Client: The target is a DUF3996 domain-containing protein from Borrelia.

Target sequence: METKSNPYSFAAGIGTGNPLVNILISIPYIDIDFGYGGFLHFKSENFHPYILIGIDLIFKQQIGNSLIVGGGFGIGADWSQANLTAPGTTKPSPYERIGIATRLPISIEYKIIKNLSLGLKICSTVGSTIFLTKPKIVFEGMRFKFFAIGFIRVFM

Starting minibinder sequence: GKKFLIIIIKPDGDFIIAIVEEDEIEFYLQAIDSDAKERYYNPEDNYLYMKDKDGNEKKVFVELKEL

Computed backbone of the complex, before any changes:
């Protein structure tokens, strides 16, 4: 069984799942993932943006002519917004939630043709978030979250 | 103040384990779904029951334990 490290020098893709909409950028050893989960909530009263950036150190092996598998670890940050009533207050206000997490990505990718692949990326994360509430912030403890993204990618 | 262990397991696979102050509990329950119009925590089955604007009901597992 033949294997090849770093099967492409640059790749870009789009994906869907959790997060809902994703842009995926890849170079050798590095994946950069941009996720957005709030696009479908552009209602005037209940807009809930969710933005994710992930940076992964990822080791990819091409097995045979078509299969690419990857695994690694990374770091991610996310941002979201919600209307909440902060502790010690009585009125709901919009507050931001900011999270930082470590990431354990696993990917499987199949070359449909020479420069185009279809794949799945699963990312287990553990981290923490804060709510930027007033008069004092609220620290959210340990947060464990899974992302799953089906994607199509072009590469060179 | 009193401290609680809170465990929240959302149906989308997101979960939270935290030690919170007593006066933060309502905030954490609210943060599960800030759009819910009604919410009720049932300590017998450890579910937070919520209704949205359209009256659709959903539930999320929440365990609270005083420390």
């Amino acid at each position: 069984m033949e294997t090849k490290s770093n099967p492409y020098s640059f790749a870009a893709g789009i994906g869907t799942g959790n997060p809902l909409v994703n842009i995926l950028i890849s170079i050798p050893y590095i994946d950069i993932d941009f996720g957005y989960g709030g696009f479908l909530h552009f209602k005037s009263e209940n807009f809930h943006p969710y933005i994710l950036i992930g940076i992964d150190l990822i080791f990819k092996q091409q097995i045979g002519n078509s299969l690419i598998v990857g695994g690694g670890f990374g770091i991610g940050a996310d941002w979201s917004q919600a209307n909440l009533t902060a502790p010690g207050t009585t009125k709901p206000s919009p507050y931001e939630r900011i999270g930082i997490a470590t990431r354990l990505p696993i990917s499987i990718e199949y070359k449909i043709i020479k420069n185009l692949s279809l794949g799945l990326k699963i990312c287990s994360t553990v981290g923490s978030t804060i709510f930027l509430t007033k008069p004092k912030i609220v620290f959210e403890g340990m947060r464990f979250k899974f992302f799953a993204i089906g994607f199509i990618r072009v590469f060179m | 103040g009193k401290k609680f262990l809170i465990i929240i397991i959302k149906p989308d696979g997101d979960f939270i384990i935290a030690i919170v102050e007593e006066d933060e509990i309502e905030f954490y329950l609210q943060a599960i779904d800030s759009d819910a119009k009604e919410r009720y925590y049932n300590p017998e089955d450890n579910y937070l029951y919520m209704k949205d604007k359209d009256g659709n009901e959903k539930k999320v597992f929440v365990e609270l334990k005083e420390l």

Consultant: All structures and binding outcomes here are computed predictions, not laboratory measurements.

Client: In the first trial, is the binder's p.Phe27Tyr + p.Asp35Leu a good or bad idea for binding?

Consultant: A bad idea; predicted binding drops, so the starting design stays. Binder Phe27 lies against target Leu84 through Pro87, Phe131, Thr133 and Val138, while binder Asp35 hydrogen-bonds to target His48. The variant cannot be placed reliably, so contacts cannot tell us which replacement hurts.

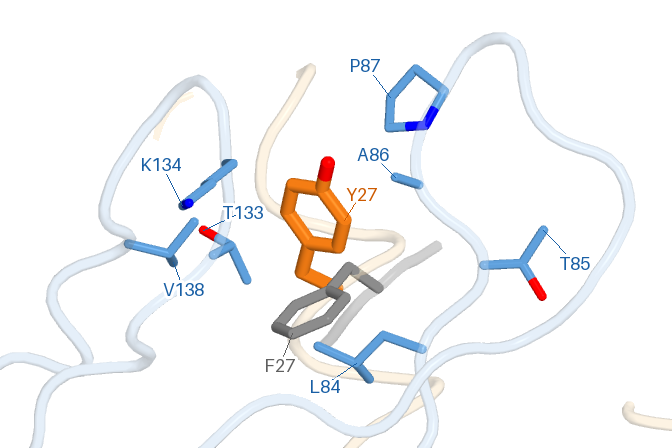
The p.Phe27Tyr site, with the old side chain gray, the new one orange, and target residues, including Leu84, Pro87 and Val138, blue. Dashes in these pictures mark polar contacts in a single prediction; the text counts only contacts that most of the models share.

Client: Does p.Ile17Val make the association less stable?

Consultant: No, predicted stability is about the same, and Ile17 stays. Either residue, in the binder's second strand, forms a backbone hydrogen bond with target Met142, which needs no particular side chain.

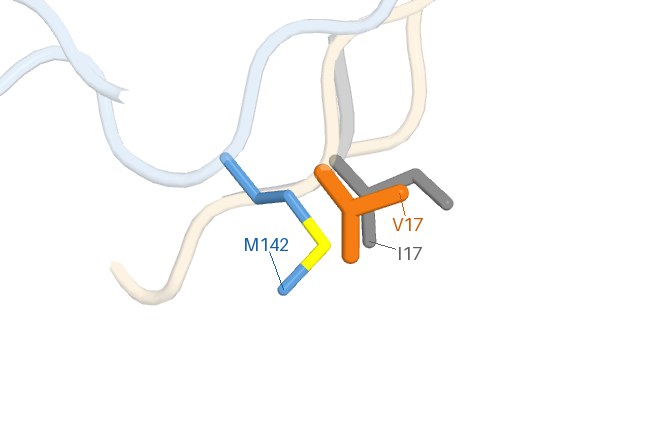
The p.Ile17Val site with target Met142.

Client: Does p.Tyr28Arg strengthen or weaken the complex?

Consultant: It strengthens the modelled complex and is carried forward. In the binder's first helix, Tyr28 touches target Val138 and Glu140 and hydrogen-bonds to the Phe139 backbone. Arginine gives up Val138 but adds a bond to the Glu140 backbone. Its hydrogen-bond donors and positive charge probably suit this acidic spot.

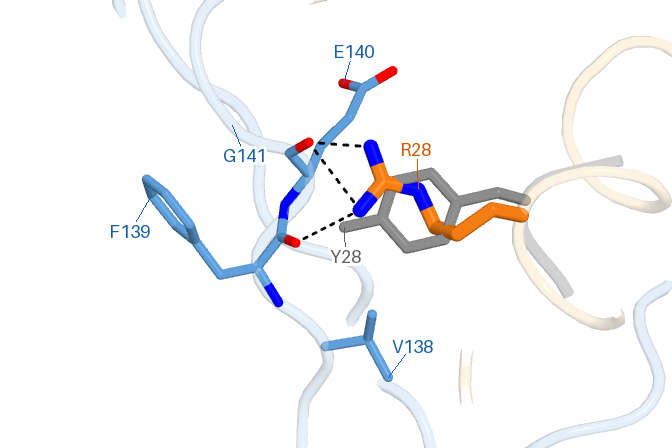
The p.Tyr28Arg site with target Val138, Phe139 and Glu140.

Client: What's the verdict on p.Ile17Leu?

Consultant: Neutral; predicted binding matches the best design so far, which keeps Ile17. The backbone bond to target Met142 again survives, although binder Ser34 loses contact with target Leu84.

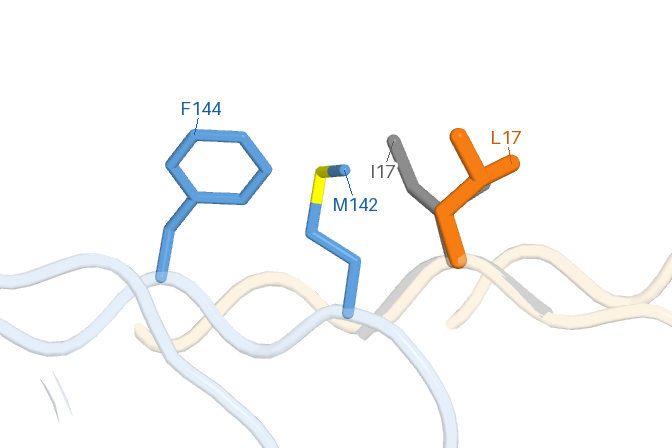
The p.Ile17Leu site with target Met142 and Phe144.

Client: Is p.Ser34Pro a good or bad idea?

Consultant: Neither, really. Computed binding holds steady, and Ser34 stays. Proline in this binder loop keeps serine's contact with target Leu84 and also reaches Ala82, without evident benefit.

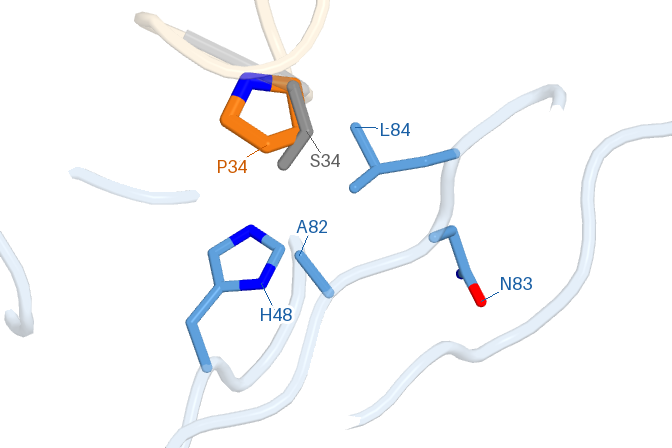
The p.Ser34Pro site with target Ala82 and Leu84.

Client: Does p.Ile16Arg + p.Gln30His destabilize the association?

Consultant: Yes, it is predicted to be far less stable, and both are dropped. Binder Ile16 rests against target Glu140 and Arg143. Arginine adds a salt bridge to Glu140 but brings positive charge near target Arg97 and Arg143. Binder His30 preserves glutamine's contacts with target Leu84 and Thr85, so repulsion is a plausible cause, though neither replacement is tested alone.

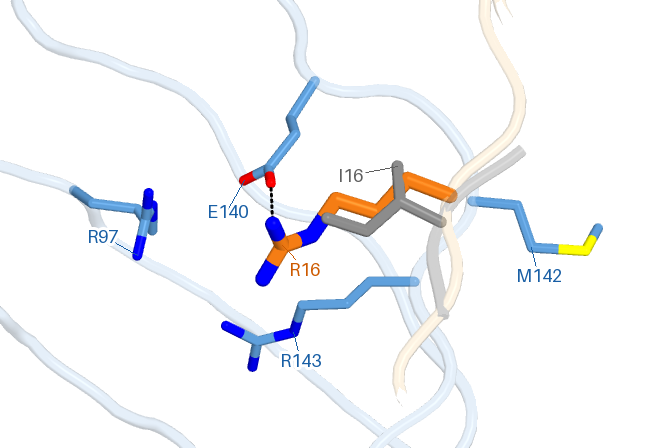
The p.Ile16Arg site with target Arg97, Glu140 and Arg143.

Client: Does p.Asp14Glu + p.Phe15Ile strengthen or weaken the complex?

Consultant: It strengthens the predicted complex, and both join the best design so far. On the binder's second strand, Glu14 keeps aspartate's salt bridge to target Lys145, adds one to Arg97 and touches Arg143, despite nearing the target's negative Glu140. Binder Ile15 retains phenylalanine's packing and backbone bond with target Phe144. Glutamate's longer reach may explain the gain, but the credit belongs to the pair.

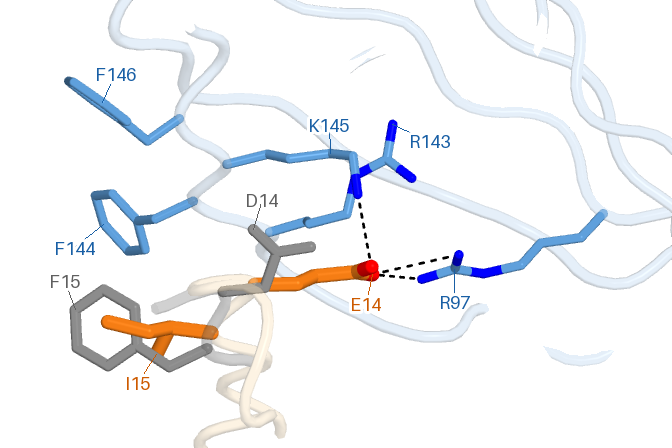
The p.Asp14Glu + p.Phe15Ile sites with target Arg97, Arg143, Phe144 and Lys145.

Client: What's the verdict on p.Ala18Gly?

Consultant: Favourable: predicted binding improves, and glycine is kept. Both residues, in the binder's second strand, only graze target Glu140 and Gly141. Binder Glu24 gains contact with target Pro87, while binder Arg28 loses its bond to target Phe139. Removing the methyl may let the chains settle together, but the contacts offer no clear explanation.

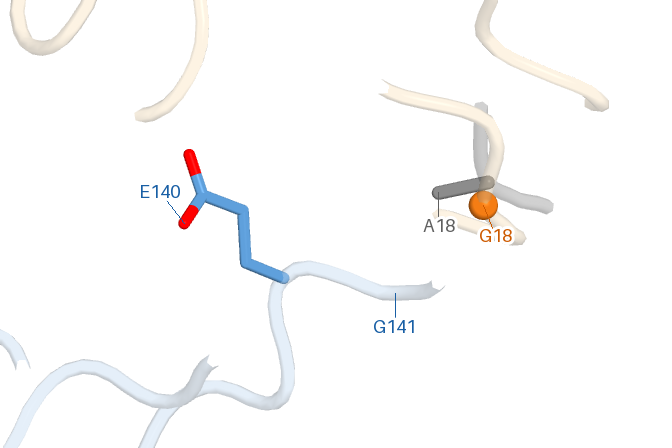
The p.Ala18Gly site with target Glu140 and Gly141.

Client: And p.Lys53Glu: good idea or bad?

Consultant: Neither; expected affinity holds steady, and Lys53 stays. This binder loop lysine has no consistent target partner. Glutamate comes near the target's similarly charged Glu45, apparently at little cost.

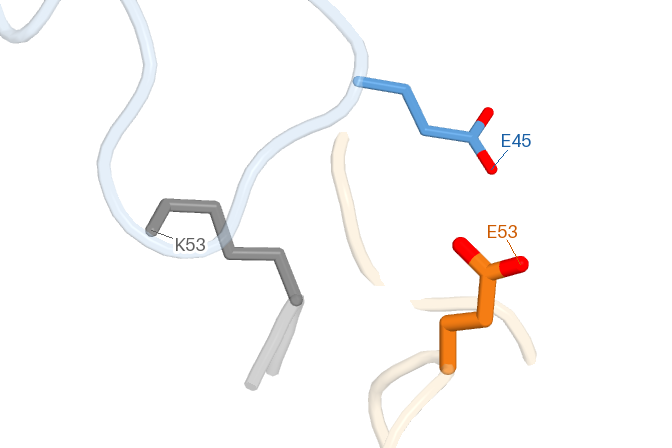
The p.Lys53Glu site with target Glu45, the old binder overlaid on the new pose.

Client: Does p.Ser34Glu make the association less stable?

Consultant: No, modelled stability is about the same, so Ser34 remains. Glutamate trades contact with target Leu84 for His48 and Ala82, hydrogen-bonding to His48 and the target's Asn83 backbone. Binder Asp35 meanwhile stops resting against target His48, so gains and losses may cancel.

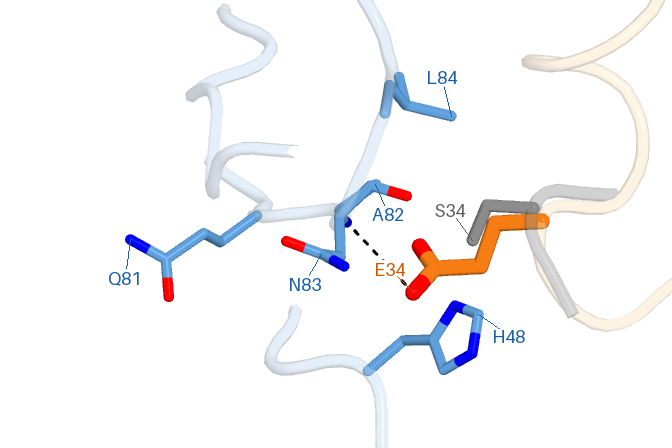
The p.Ser34Glu site with target His48, Ala82 and Asn83.

Client: Does p.Gln30Ile + p.Asp35Leu strengthen or weaken the complex?

Consultant: It weakens the predicted complex, and neither is kept. In the binder's helix, Ile30 touches target Leu84 and Pro87 but lacks glutamine's hydrogen bond to the Thr85 backbone. Binder Leu35 loses aspartate's bonds to target Asn46 and His48, and binder Phe27 trades target Thr85 and Ala86 for Tyr95. Lost hydrogen bonds and altered helix packing could both contribute.

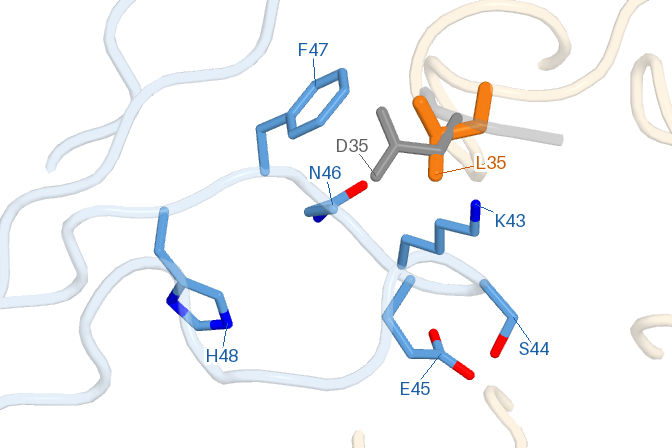
The p.Asp35Leu site with target Glu45, Asn46, Phe47 and His48.

Client: What's the verdict on p.Glu24Gln?

Consultant: Neutral. Predicted binding is essentially unchanged, and Glu24 stays. Glutamine in the binder's helix keeps contact with target Val138 but loses Pro87, suggesting that neither the Pro87 contact nor the charge is essential here.

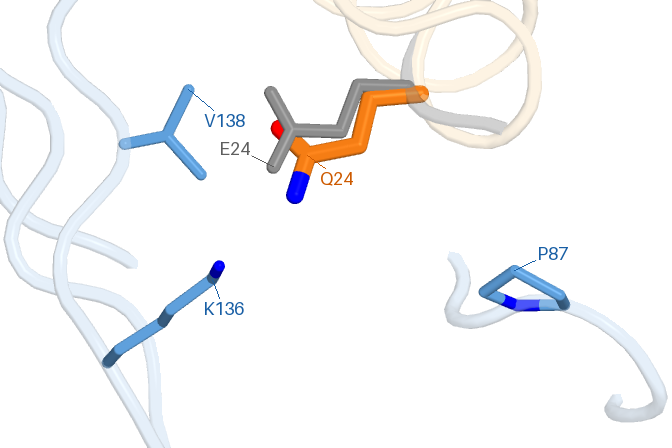
The p.Glu24Gln site with target Pro87, Lys136 and Val138.

Client: Is p.Asp35His a good or bad idea?

Consultant: Neither, really; computed affinity holds, and Asp35 stays. Histidine leans on target Asn46 without aspartate's hydrogen bonds to Asn46 and His48, so those bonds look dispensable.

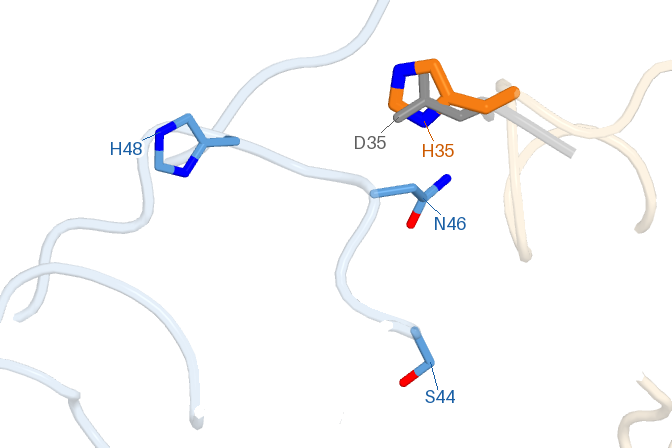
The p.Asp35His site with target Ser44, Asn46 and His48.

Client: Does p.Glu14Met + p.Phe27Tyr make the association less stable?

Consultant: Yes, predicted stability falls sharply, and both are discarded. Binder Met14 touches target Arg143 and Lys145 but cannot form glutamate's salt bridges. Binder Tyr27 retains target Leu84, Ala86 and Pro87 while losing Thr85, Phe131, Thr133 and Val138. Its hydroxyl may fit this largely nonpolar patch poorly, but that effect cannot be separated from the lost charge.

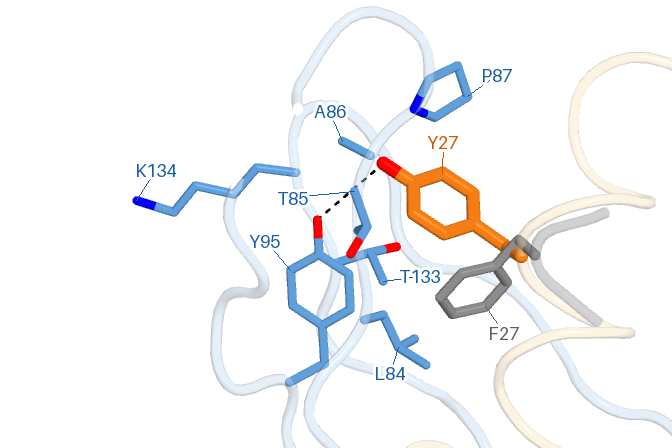
The p.Phe27Tyr site with target Leu84, Ala86, Pro87 and Thr133.

Client: Does p.Gly18Ile strengthen or weaken the complex?

Consultant: It greatly weakens the modelled complex, so Gly18 stays. Where glycine hardly meets the target, isoleucine presses against Phe139, Glu140 and Gly141, and binder Glu24 loses target Pro87 and Val138. Although other contacts appear, bulk here probably disturbs how the binder sits, which also fits glycine outperforming alanine.

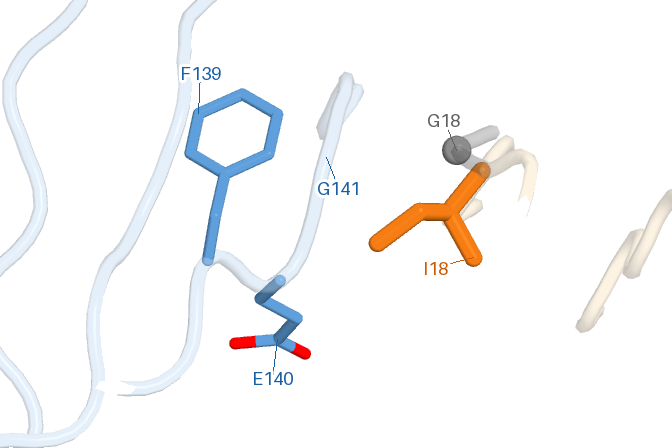
The p.Gly18Ile site with target Phe139, Glu140 and Gly141.

Client: What's the verdict on p.Glu14Asp + p.Glu24Arg?

Consultant: Unfavourable, with weaker predicted binding; neither is adopted. The binder's shorter Asp14 keeps the salt bridge to target Lys145 but loses Arg97 and Arg143. Binder Arg24 keeps target Pro87 but loses Val138. This fits a need for reach at position 14, though either replacement could be responsible.

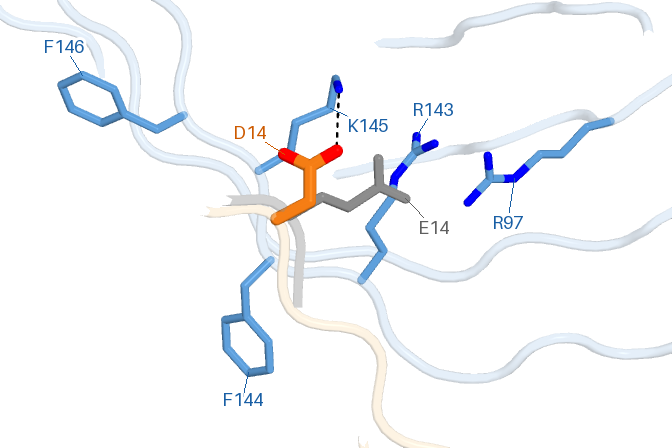
The p.Glu14Asp site with target Arg97, Arg143 and Lys145.

Client: And p.Asp35Thr: good or bad for binding?

Consultant: Neither. Predicted binding holds steady, and Asp35 remains. Threonine makes no lasting target contact, again suggesting that the bonds to target Asn46 and His48 add little. As with histidine here, binder Gln30 gains packing against target Thr85.

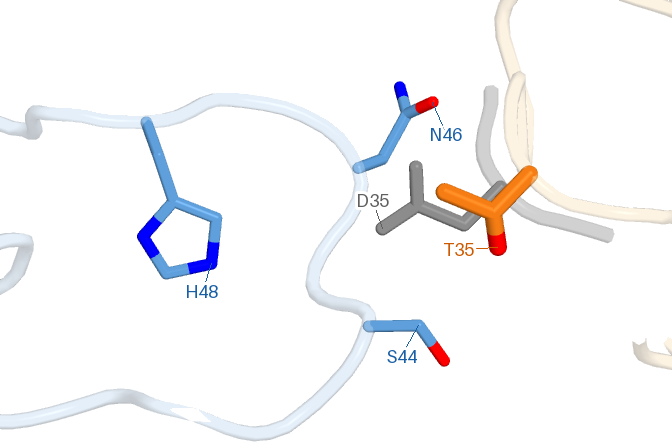
The p.Asp35Thr site with target Ser44, Asn46 and His48.

Client: Does p.Ile16Thr + p.Ser34Glu destabilize the association?

Consultant: No, computed stability is about the same, and the best design so far stands. Binder Thr16 touches target Arg143 instead of Glu140. Binder Glu34 leaves target Leu84 and hydrogen-bonds to Asn46, His48 and the Asn83 backbone. These polar contacts may only repay the cost of displacing water.

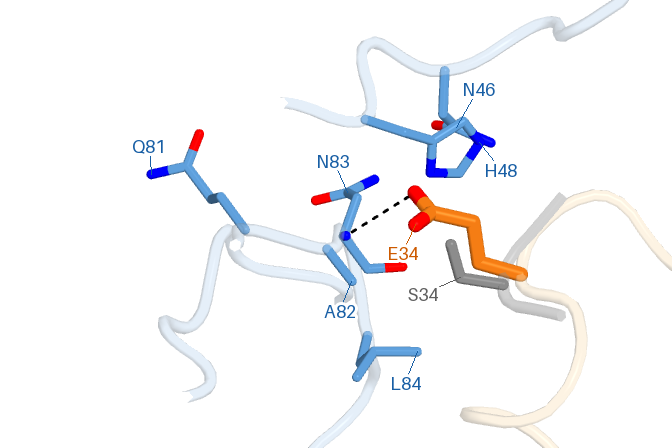
The p.Ser34Glu site with target Asn46, His48, Ala82 and Asn83.

Client: Which design ranks best overall?

Consultant: The one carrying p.Asp14Glu + p.Phe15Ile + p.Ala18Gly + p.Tyr28Arg. Its predicted binding is far better than the starting design's, and its interface is modelled with confidence.

Its sequence: GKKFLIIIIKPDGEIIIGIVEEDEIEFRLQAIDSDAKERYYNPEDNYLYMKDKDGNEKKVFVELKEL

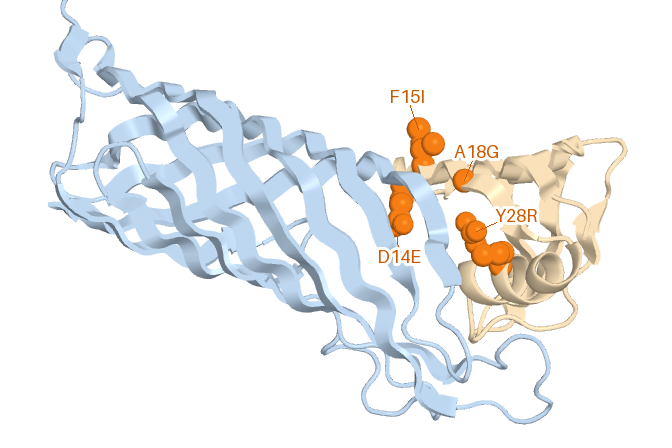
The whole final complex, with the target pale blue, the binder pale orange, and side chains that differ from the start as orange spheres.

Client: What does this target want from a binder?

Consultant: The predictions favour a binder strand whose positions 15 and 17 pair with the backbones of target Phe144 and Met142. Isoleucine serves at both, and valine or leucine does as well at 17. They favour glycine at 18 and, on evidence from paired replacements, glutamate at 14 to reach target Arg97 and Lys145.

On the binder's helix, they favour arginine at 28 beside target Glu140. The best design also keeps phenylalanine at 27 and alanine at 31 against the nonpolar patch around target Leu84 and Phe131, and glutamine at 30 bonding to the target's Thr85 backbone.

The clearest thing to avoid is bulk at binder position 18. Arginine at 16, tyrosine at 27, isoleucine at 30, leucine at 35 and a shorter or uncharged residue at 14 are suspect, though each loses only as part of a pair. Single replacements at 24, 34, 35 and 53 leave predicted binding about level, even when they add hydrogen bonds.